Target, a DUF721 domain-containing protein from a Saprospirales bacterium (possibly a single domain of it): MMFKKSNEQKLGDILKQFSSKRKIKPGYDQYRVKKWWHENMGGMINEQTSGIYLKHKALYISVSSASLRSELNMSRDALREKINRELDGEVVEKIIVR

Starting binder, a 124-residue nanobody, numbered sequentially rather than by an antibody scheme: QVQLVESGGGLVQPGGSLRLSCAASGFTDYIYEMAWFRQAPGKEREGVSWLRNILDRTTYVDSVKDRFTISRHNANNTVYLQMNMLKPEDTAIYYCAALLGVGPSYRPEDYNYWGQGTQVTVSS

Predicted structure:
Amino acid sequence: MMFKKSNEQKLGDILKQFSSKRKIKPGYDQYRVKKWWHENMGGMINEQTSGIYLKHKALYISVSSASLRSELNMSRDALREKINRELDGEVVEKIIVR
Amino acid sequence: QVQLVESGGGLVQPGGSLRLSCAASGFTDYIYEMAWFRQAPGKEREGVSWLRNILDRTTYVDSVKDRFTISRHNANNTVYLQMNMLKPEDTAIYYCAALLGVGPSYRPEDYNYWGQGTQVTVSS
């Protein structure tokens, strides 16, 4: 007995392929990374985050606390790996904290 | 000023469960680590569990390992301690604490902010 893909699964597959091959992927990836940050970093870190920006797979994070900046710099590789794993792709290649 | 407010303590029978909450507010500095400490009558304050703010790394003292779970709710600034299989020796005042800085510490004297404490009593 064969499984039939739902219309939602078929559309999701088409959009993923389309977004990876066209200009809309950068905006889609920026939206997903910003959403991930707000949902996963907690209130304290979000209150101290003044900017999240993804360009050319470089994630720029602006924070208002020197201690947070130092902690993020030490955690860049782990953070990149977690973001890419949870967003199911190579969305971020490097993280720049400023 | 960071303000820490604990709740959820109480009287419970051995084998029972409680969930402690620590609501944190007033963030002006980065908090590196949140922790639960406890102090039983006539004893020194001791660490129970620690939660690193980045990536939610957790640590426990051996006596509570596999019975207690520290966690954080991402949408609010609340840290929890789920305490299962409670024993009379868990009876203590439980304190929530916050550590500033860029490195871990398990020592109470290094922690910058403290709650008022919540009593947990495990008795039949």

The site is mostly helical. It includes the target's nonpolar Met41, Met44, Ile45, Leu68, Leu72 and Leu79, the polar Asn40, Gln48 and Ser67, and the charged Glu71 and Lys82. All structures and binding effects described here are computed, and none has been measured. The starting binder serves as the first lead.

With the starting binder as the baseline, I54L/R57I raises predicted affinity for the target. In CDR2, Ile54 lies against target Ile45, Glu71 and Leu72, and Leu54 keeps the latter two. Position 57 makes no stable contact as either Arg or Ile. The contacts do not explain the gain, and neither swap can be credited alone. Both are carried forward.

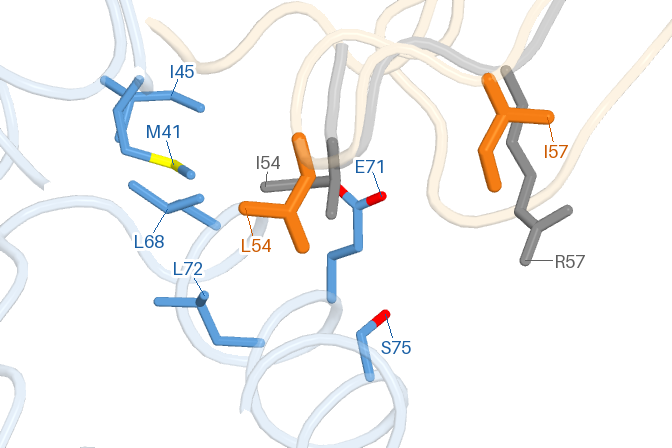
I54L/R57I near target Ile45, Glu71 and Leu72, with old side chains in gray, new ones in orange and target residues in blue. Throughout, dashed lines are the polar contacts of just the one model drawn; a bond that most other predictions lack is treated as absent in the text.

The L54K variant is expected to bind much less strongly than the current lead. Binder Leu54 rests on target Glu71 and Leu72, whereas the Lys variant cannot be placed reliably. Although Lys could in principle pair with Glu71, the cost of burying a charge beside Leu72 likely dominates.

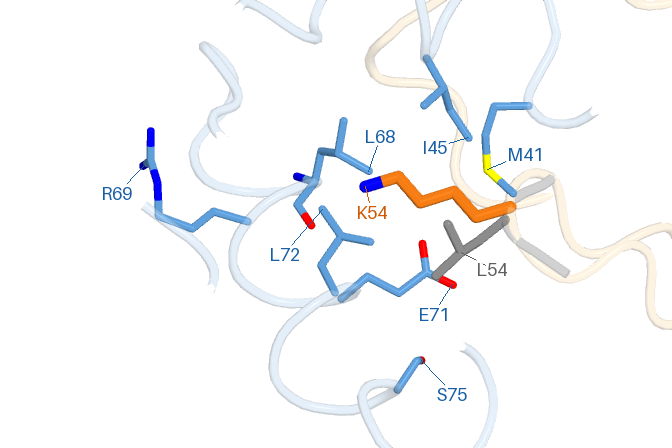
L54K overlaid on the earlier pose, with target Ile45, Glu71 and Leu72.

The D29E/I31P variant's predicted grip on the target is looser than the lead's. In CDR1, the backbone hydrogen bond from Asp29 to target Gln48 gives way to a glancing contact, and binder Thr28 forms such a bond instead. Pro31 still meets target Met44, as Ile31 does, but binder Tyr30 loses Met44 and Ser67, and binder Asn53 loses Met44. Proline may reshape the loop, though the swaps are not separated.

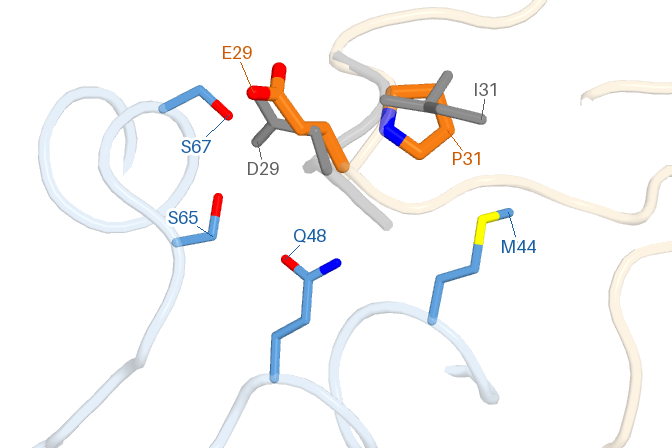
D29E/I31P with target Met44, Gln48 and Ser67.

Seemingly, the Y30S/R52H variant's predicted affinity is far lower than the current lead's. Binder Tyr30 spans target Met44, Ile45, Ser67, Leu68 and Glu71 and hydrogen-bonds to Glu71, which also forms a salt bridge with Arg52 of CDR2. No dependable pose emerges for the variant. Ser is presumably too small to replace the ring, and His too short and weakly charged to replace Arg.

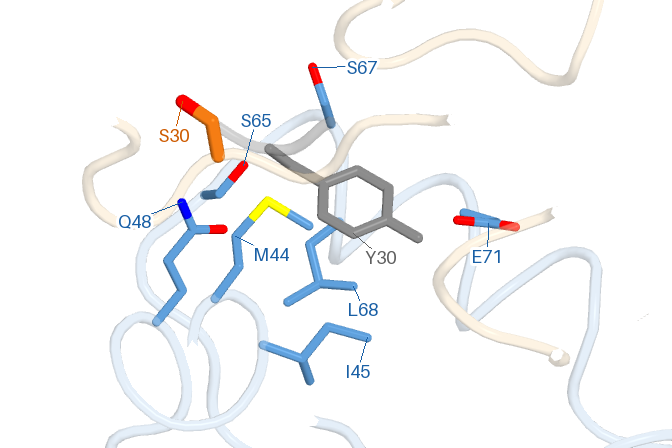
Y30S overlaid on the earlier pose, with target Met44, Ile45, Leu68 and Glu71.

Against the same baseline, Y30R/R52S sharply lowers predicted affinity. The binder again gives up both polar links to target Glu71, and its placement becomes uncertain. Arg30 supplies a positive charge but apparently cannot make up for the missing ring and the original salt bridge.

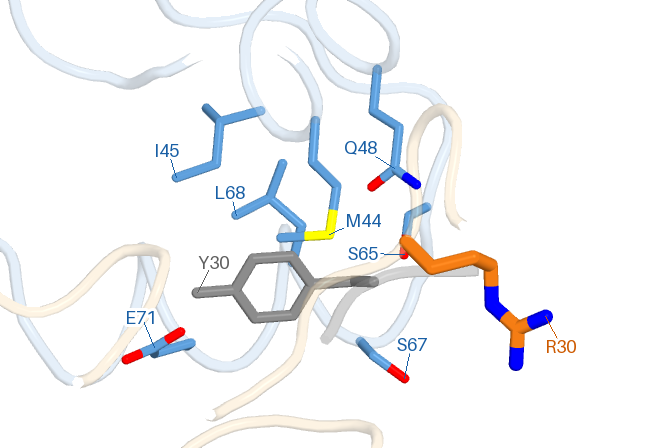
Y30R overlaid on the earlier pose, with target Met44, Ile45, Leu68 and Glu71.

The F27I/Y30V variant is predicted to bind much less strongly. Two CDR1 aromatics that touch target Met44 become smaller, branched residues, and no well-defined complex results. Binder Arg52 is intact here, which suggests that its salt bridge and nonpolar character in CDR1 are not enough without the rings.

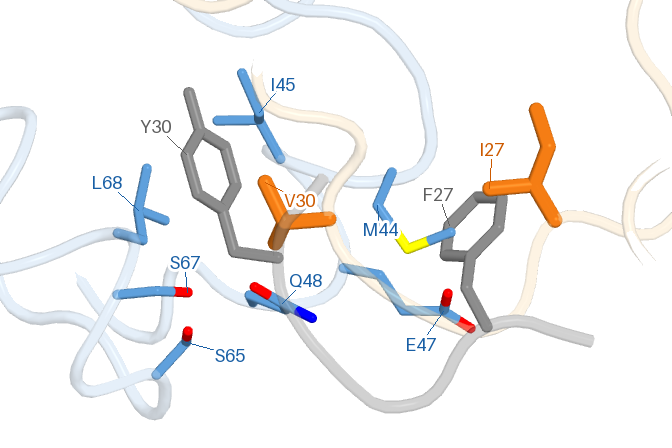
F27I/Y30V with target Met44, Ile45 and Leu68.

The Y30R/L99N variant's modelled grip is far looser than before, with no trustworthy pose. Leu99 in CDR3 has no lasting target contact in the lead, so loss of binder Tyr30's packing and hydrogen bond is the likelier cause. An effect of Asn99 on the loop cannot be excluded.

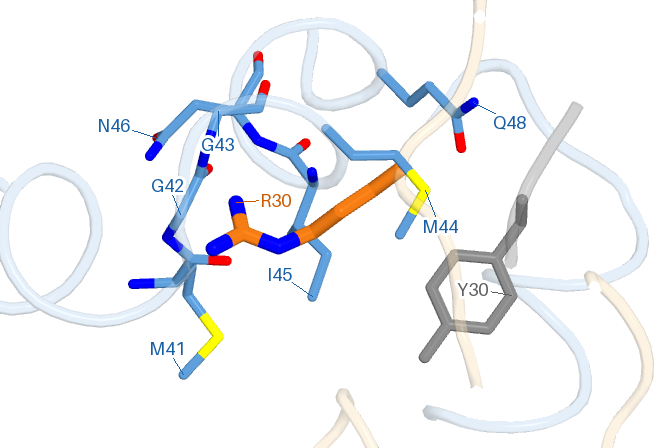
Y30R overlaid on the earlier pose, with target Met44, Ile45 and Gln48.

The E33Q/L54F variant's computed affinity is lower than the current lead's. CDR1 position 33 stays clear of the target with either residue. Binder Phe54 keeps target Glu71 and Leu72 and adds Met41, Ser75 and Leu79. However, binder Leu55 shifts from target Leu79 to Lys82, and binder Phe27 leaves target Met44. The larger ring may gain its contacts by displacing other parts of the binder.

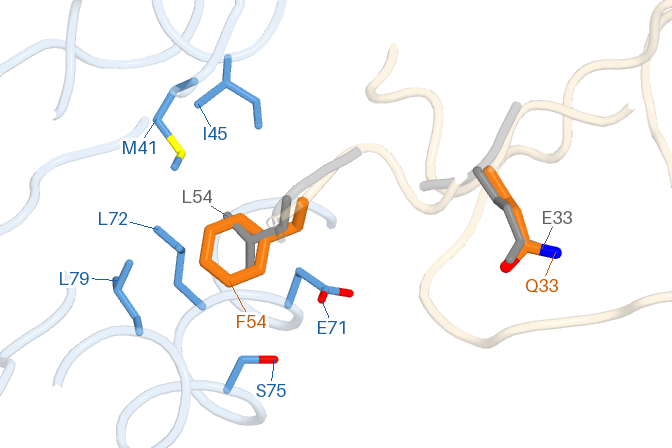
E33Q/L54F with target Met41, Leu72, Ser75 and Leu79.

Relative to the lead, Y30R/L54F greatly lowers predicted affinity. The binder loses Tyr30's broad footprint and enlarges the side chain facing target Glu71 and Leu72, and its position is left unresolved. Whatever extra surface Phe54 offers does not appear to compensate.

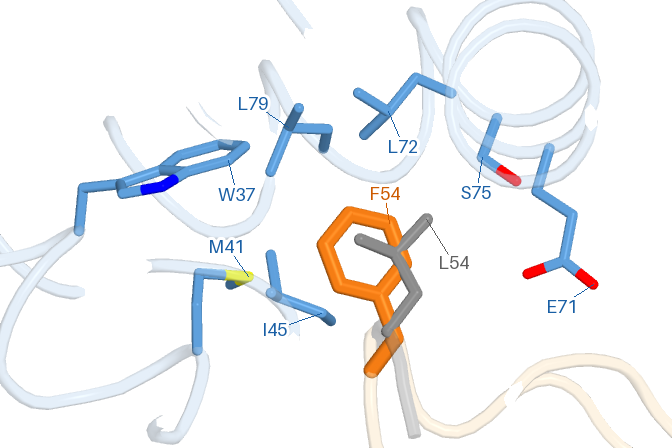
L54F with target Trp37, Met41, Leu72 and Leu79.

The L54E variant is expected to bind far less strongly. The packing of binder Leu54 on target Glu71 and Leu72 gives way to an uncertain pose. A carboxylate here would sit against nonpolar surface and near another acid. Together with L54K, this suggests that the pocket disfavors either charge.

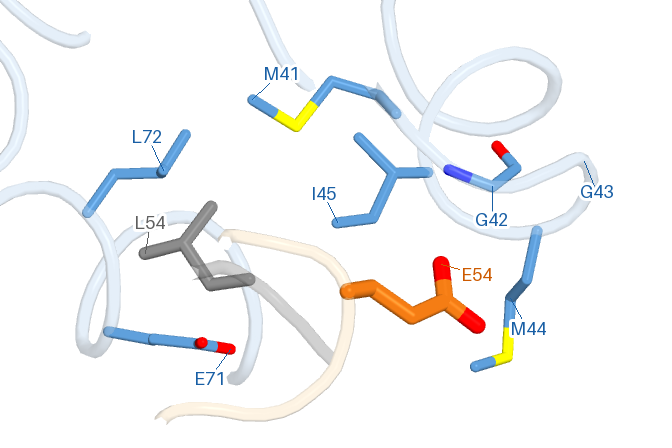
L54E with target Met41, Ile45, Glu71 and Leu72.

The T28I/L55I variant's predicted hold on the target is much looser. In the lead, CDR1 Thr28 only grazes target Gln48, while CDR2 Leu55 leans on target Leu79. The variant settles into no clear binding mode. Branching close to the backbone may suit position 55 poorly, but Ile28 could also be responsible.

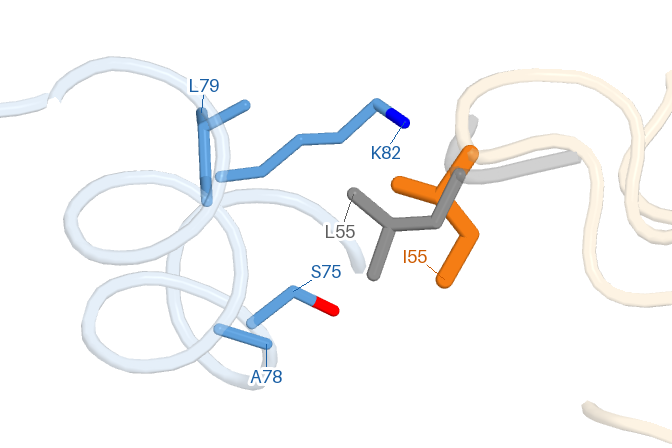
L55I overlaid on the earlier pose, with target Ala78, Leu79 and Lys82.

Seemingly, the G103R variant's predicted affinity is higher than the current lead's. Neither Gly nor Arg at this CDR3 position holds a target contact, so the gain has no direct structural explanation. Replacing Gly may stiffen the loop, or the added charge may act at a distance. The swap joins the lead.

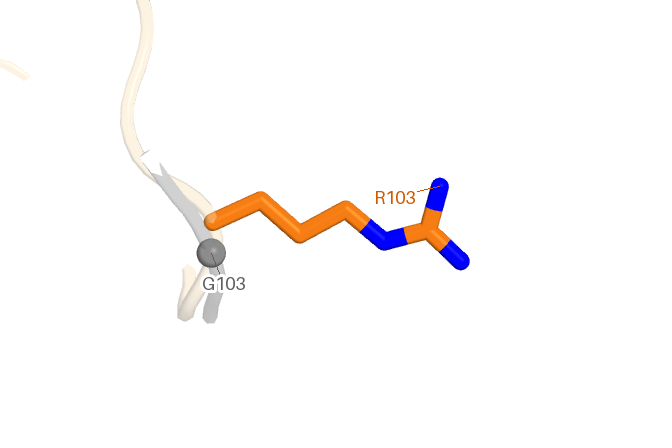
G103R, with no target residue near enough to be drawn.

With this updated lead as the baseline, I31E strongly lowers predicted affinity. Binder Ile31 packs against target Met44, whereas the Glu variant lacks a credible pose. This single swap suggests that the methionine needs a nonpolar partner and cannot offset the cost of stripping water from a carboxylate.

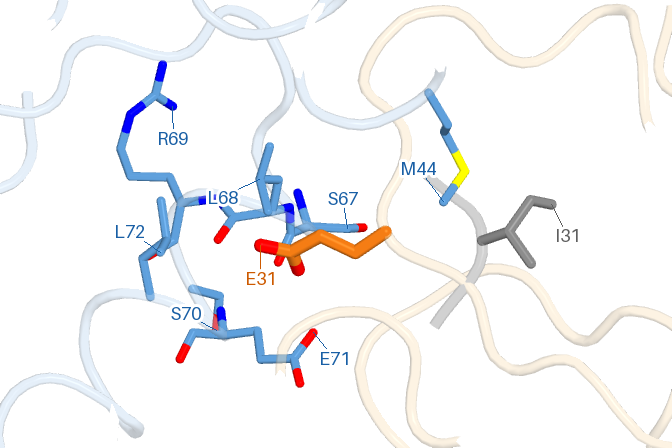
I31E overlaid on the earlier pose, with target Met44, Ser67 and Glu71.

The Y32F/G101D variant is predicted to bind more strongly than the current lead. In CDR1, Phe32 lies against target Glu71 just as Tyr32 does, so the hydroxyl seems dispensable. In CDR3, Gly101 brushes target Ser67, while Asp101 has no persistent contact. These contacts do not account for the improvement or assign it to one swap. Both enter the lead.

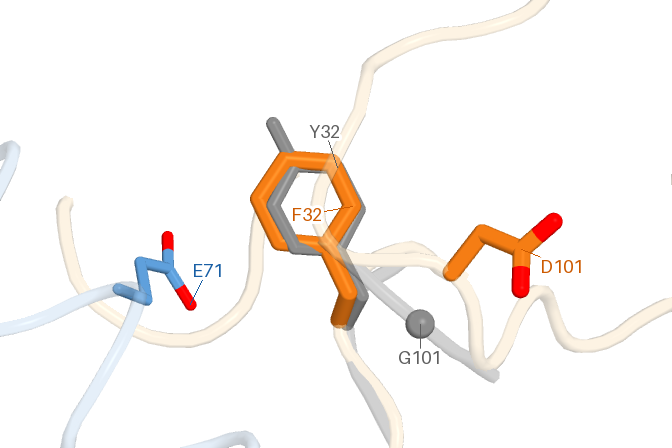
Y32F/G101D with target Glu71.

The L54F/P104R variant's predicted grip is far looser than the current lead's. Binder Leu54 now touches target Met41, Glu71 and Leu72, and Phe54 adds Ser75 and Leu79. CDR3 position 104 stays off the target. Binder Phe32 gains target Ser67, binder Leu55 gains target Lys82, and the backbone hydrogen-bond partner of framework Asn74 changes from target Glu39 to Gly43. Binder Tyr30 loses its hydrogen bond to target Glu71, and binder Asn53 leaves target Met44. Phe54 again accompanies a rearranged interface, although removing Pro104 may also unsettle CDR3.

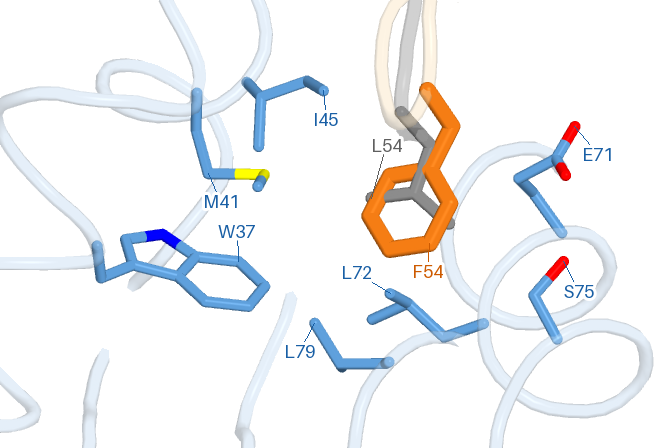
L54F with target Trp37, Met41, Leu72 and Leu79.

The F32Y/V102L variant's computed affinity is about the same as the lead's. The restored binder Tyr32 still contacts target Glu71. In CDR3, Leu102 keeps Val102's contacts with target Ser67 and Met74 but trades Glu71 for Ser70. Binder Asp29 gains a backbone hydrogen bond to target Gln48, and framework Asn77 meets target Gly43. Either both swaps are tolerated or their effects cancel, and neither is retained.

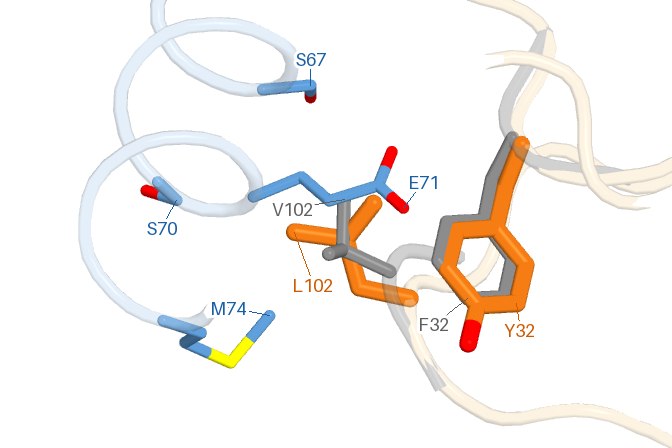
F32Y/V102L with target Ser67, Ser70, Glu71 and Met74.

Compared with the current lead, I31F/L55Q markedly lowers predicted affinity. Binder Ile31 covers target Met44, and binder Leu55 covers target Ala78 and Leu79, but the variant yields no reliable complex. Phe may be too bulky for the first spot, Gln too polar for the second, or both.

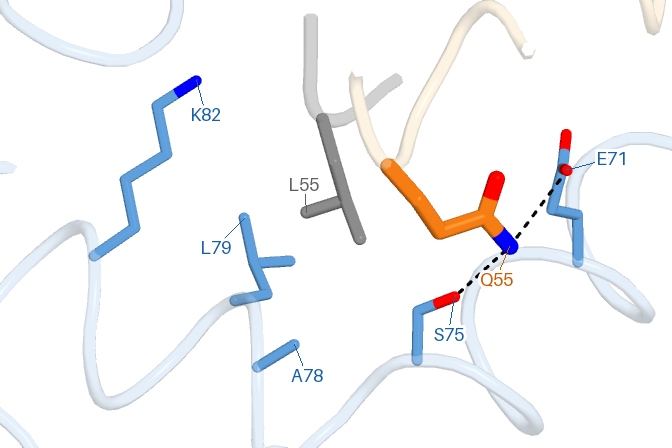
L55Q with target Ala78, Leu79 and Lys82.

The best design overall carries Y32F/I54L/R57I/G101D/G103R. It has a confidently modelled interface and is predicted to bind far better than the starting binder.

Final sequence: QVQLVESGGGLVQPGGSLRLSCAASGFTDYIFEMAWFRQAPGKEREGVSWLRNLLDITTYVDSVKDRFTISRHNANNTVYLQMNMLKPEDTAIYYCAALLDVRPSYRPEDYNYWGQGTQVTVSS

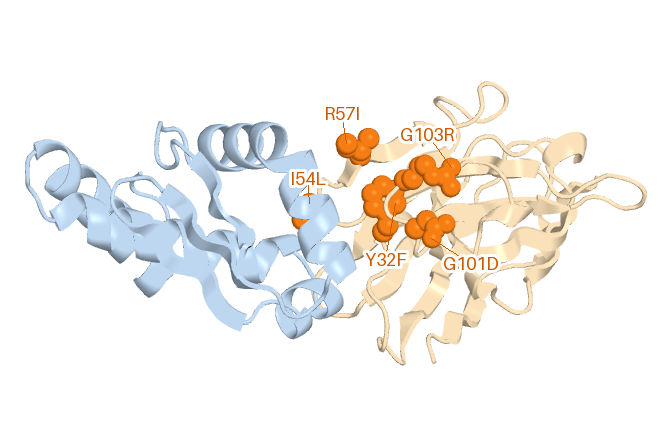
The final complex, with the target in pale blue, the binder in pale orange and side chains that differ from the start as orange spheres.

The predictions favor a binder that covers this target's nonpolar surface while giving its Glu71 polar partners. Binder Tyr30 does both, and Arg52 adds a salt bridge. Every variant lacking Tyr30 fares far worse, although each also carries a second swap. Target Met44 is best served by nonpolar neighbors, namely binder Phe27 and Ile31, with Asn53 alongside. Binder position 54 favors a medium aliphatic side chain, Leu in the best design, against target Met41, Glu71 and Leu72, and position 55 favors Leu against target Ala78 and Leu79. Phe or Tyr at binder position 32 and Val or Leu at 102 appear acceptable, while framework Arg72 and Asn74 hydrogen-bond to the target backbone at Asn40 and Glu39.

The clearest things to avoid are either charge at binder position 54 and an acid at 31. Paired swaps also argue against Phe54, despite its wider contacts, and against Pro or Phe at 31 and Ile or Gln at 55. Positions 57, 101 and 103 change in the favored design without stable target contacts, so residues outside the direct interface are worth varying while the core is preserved.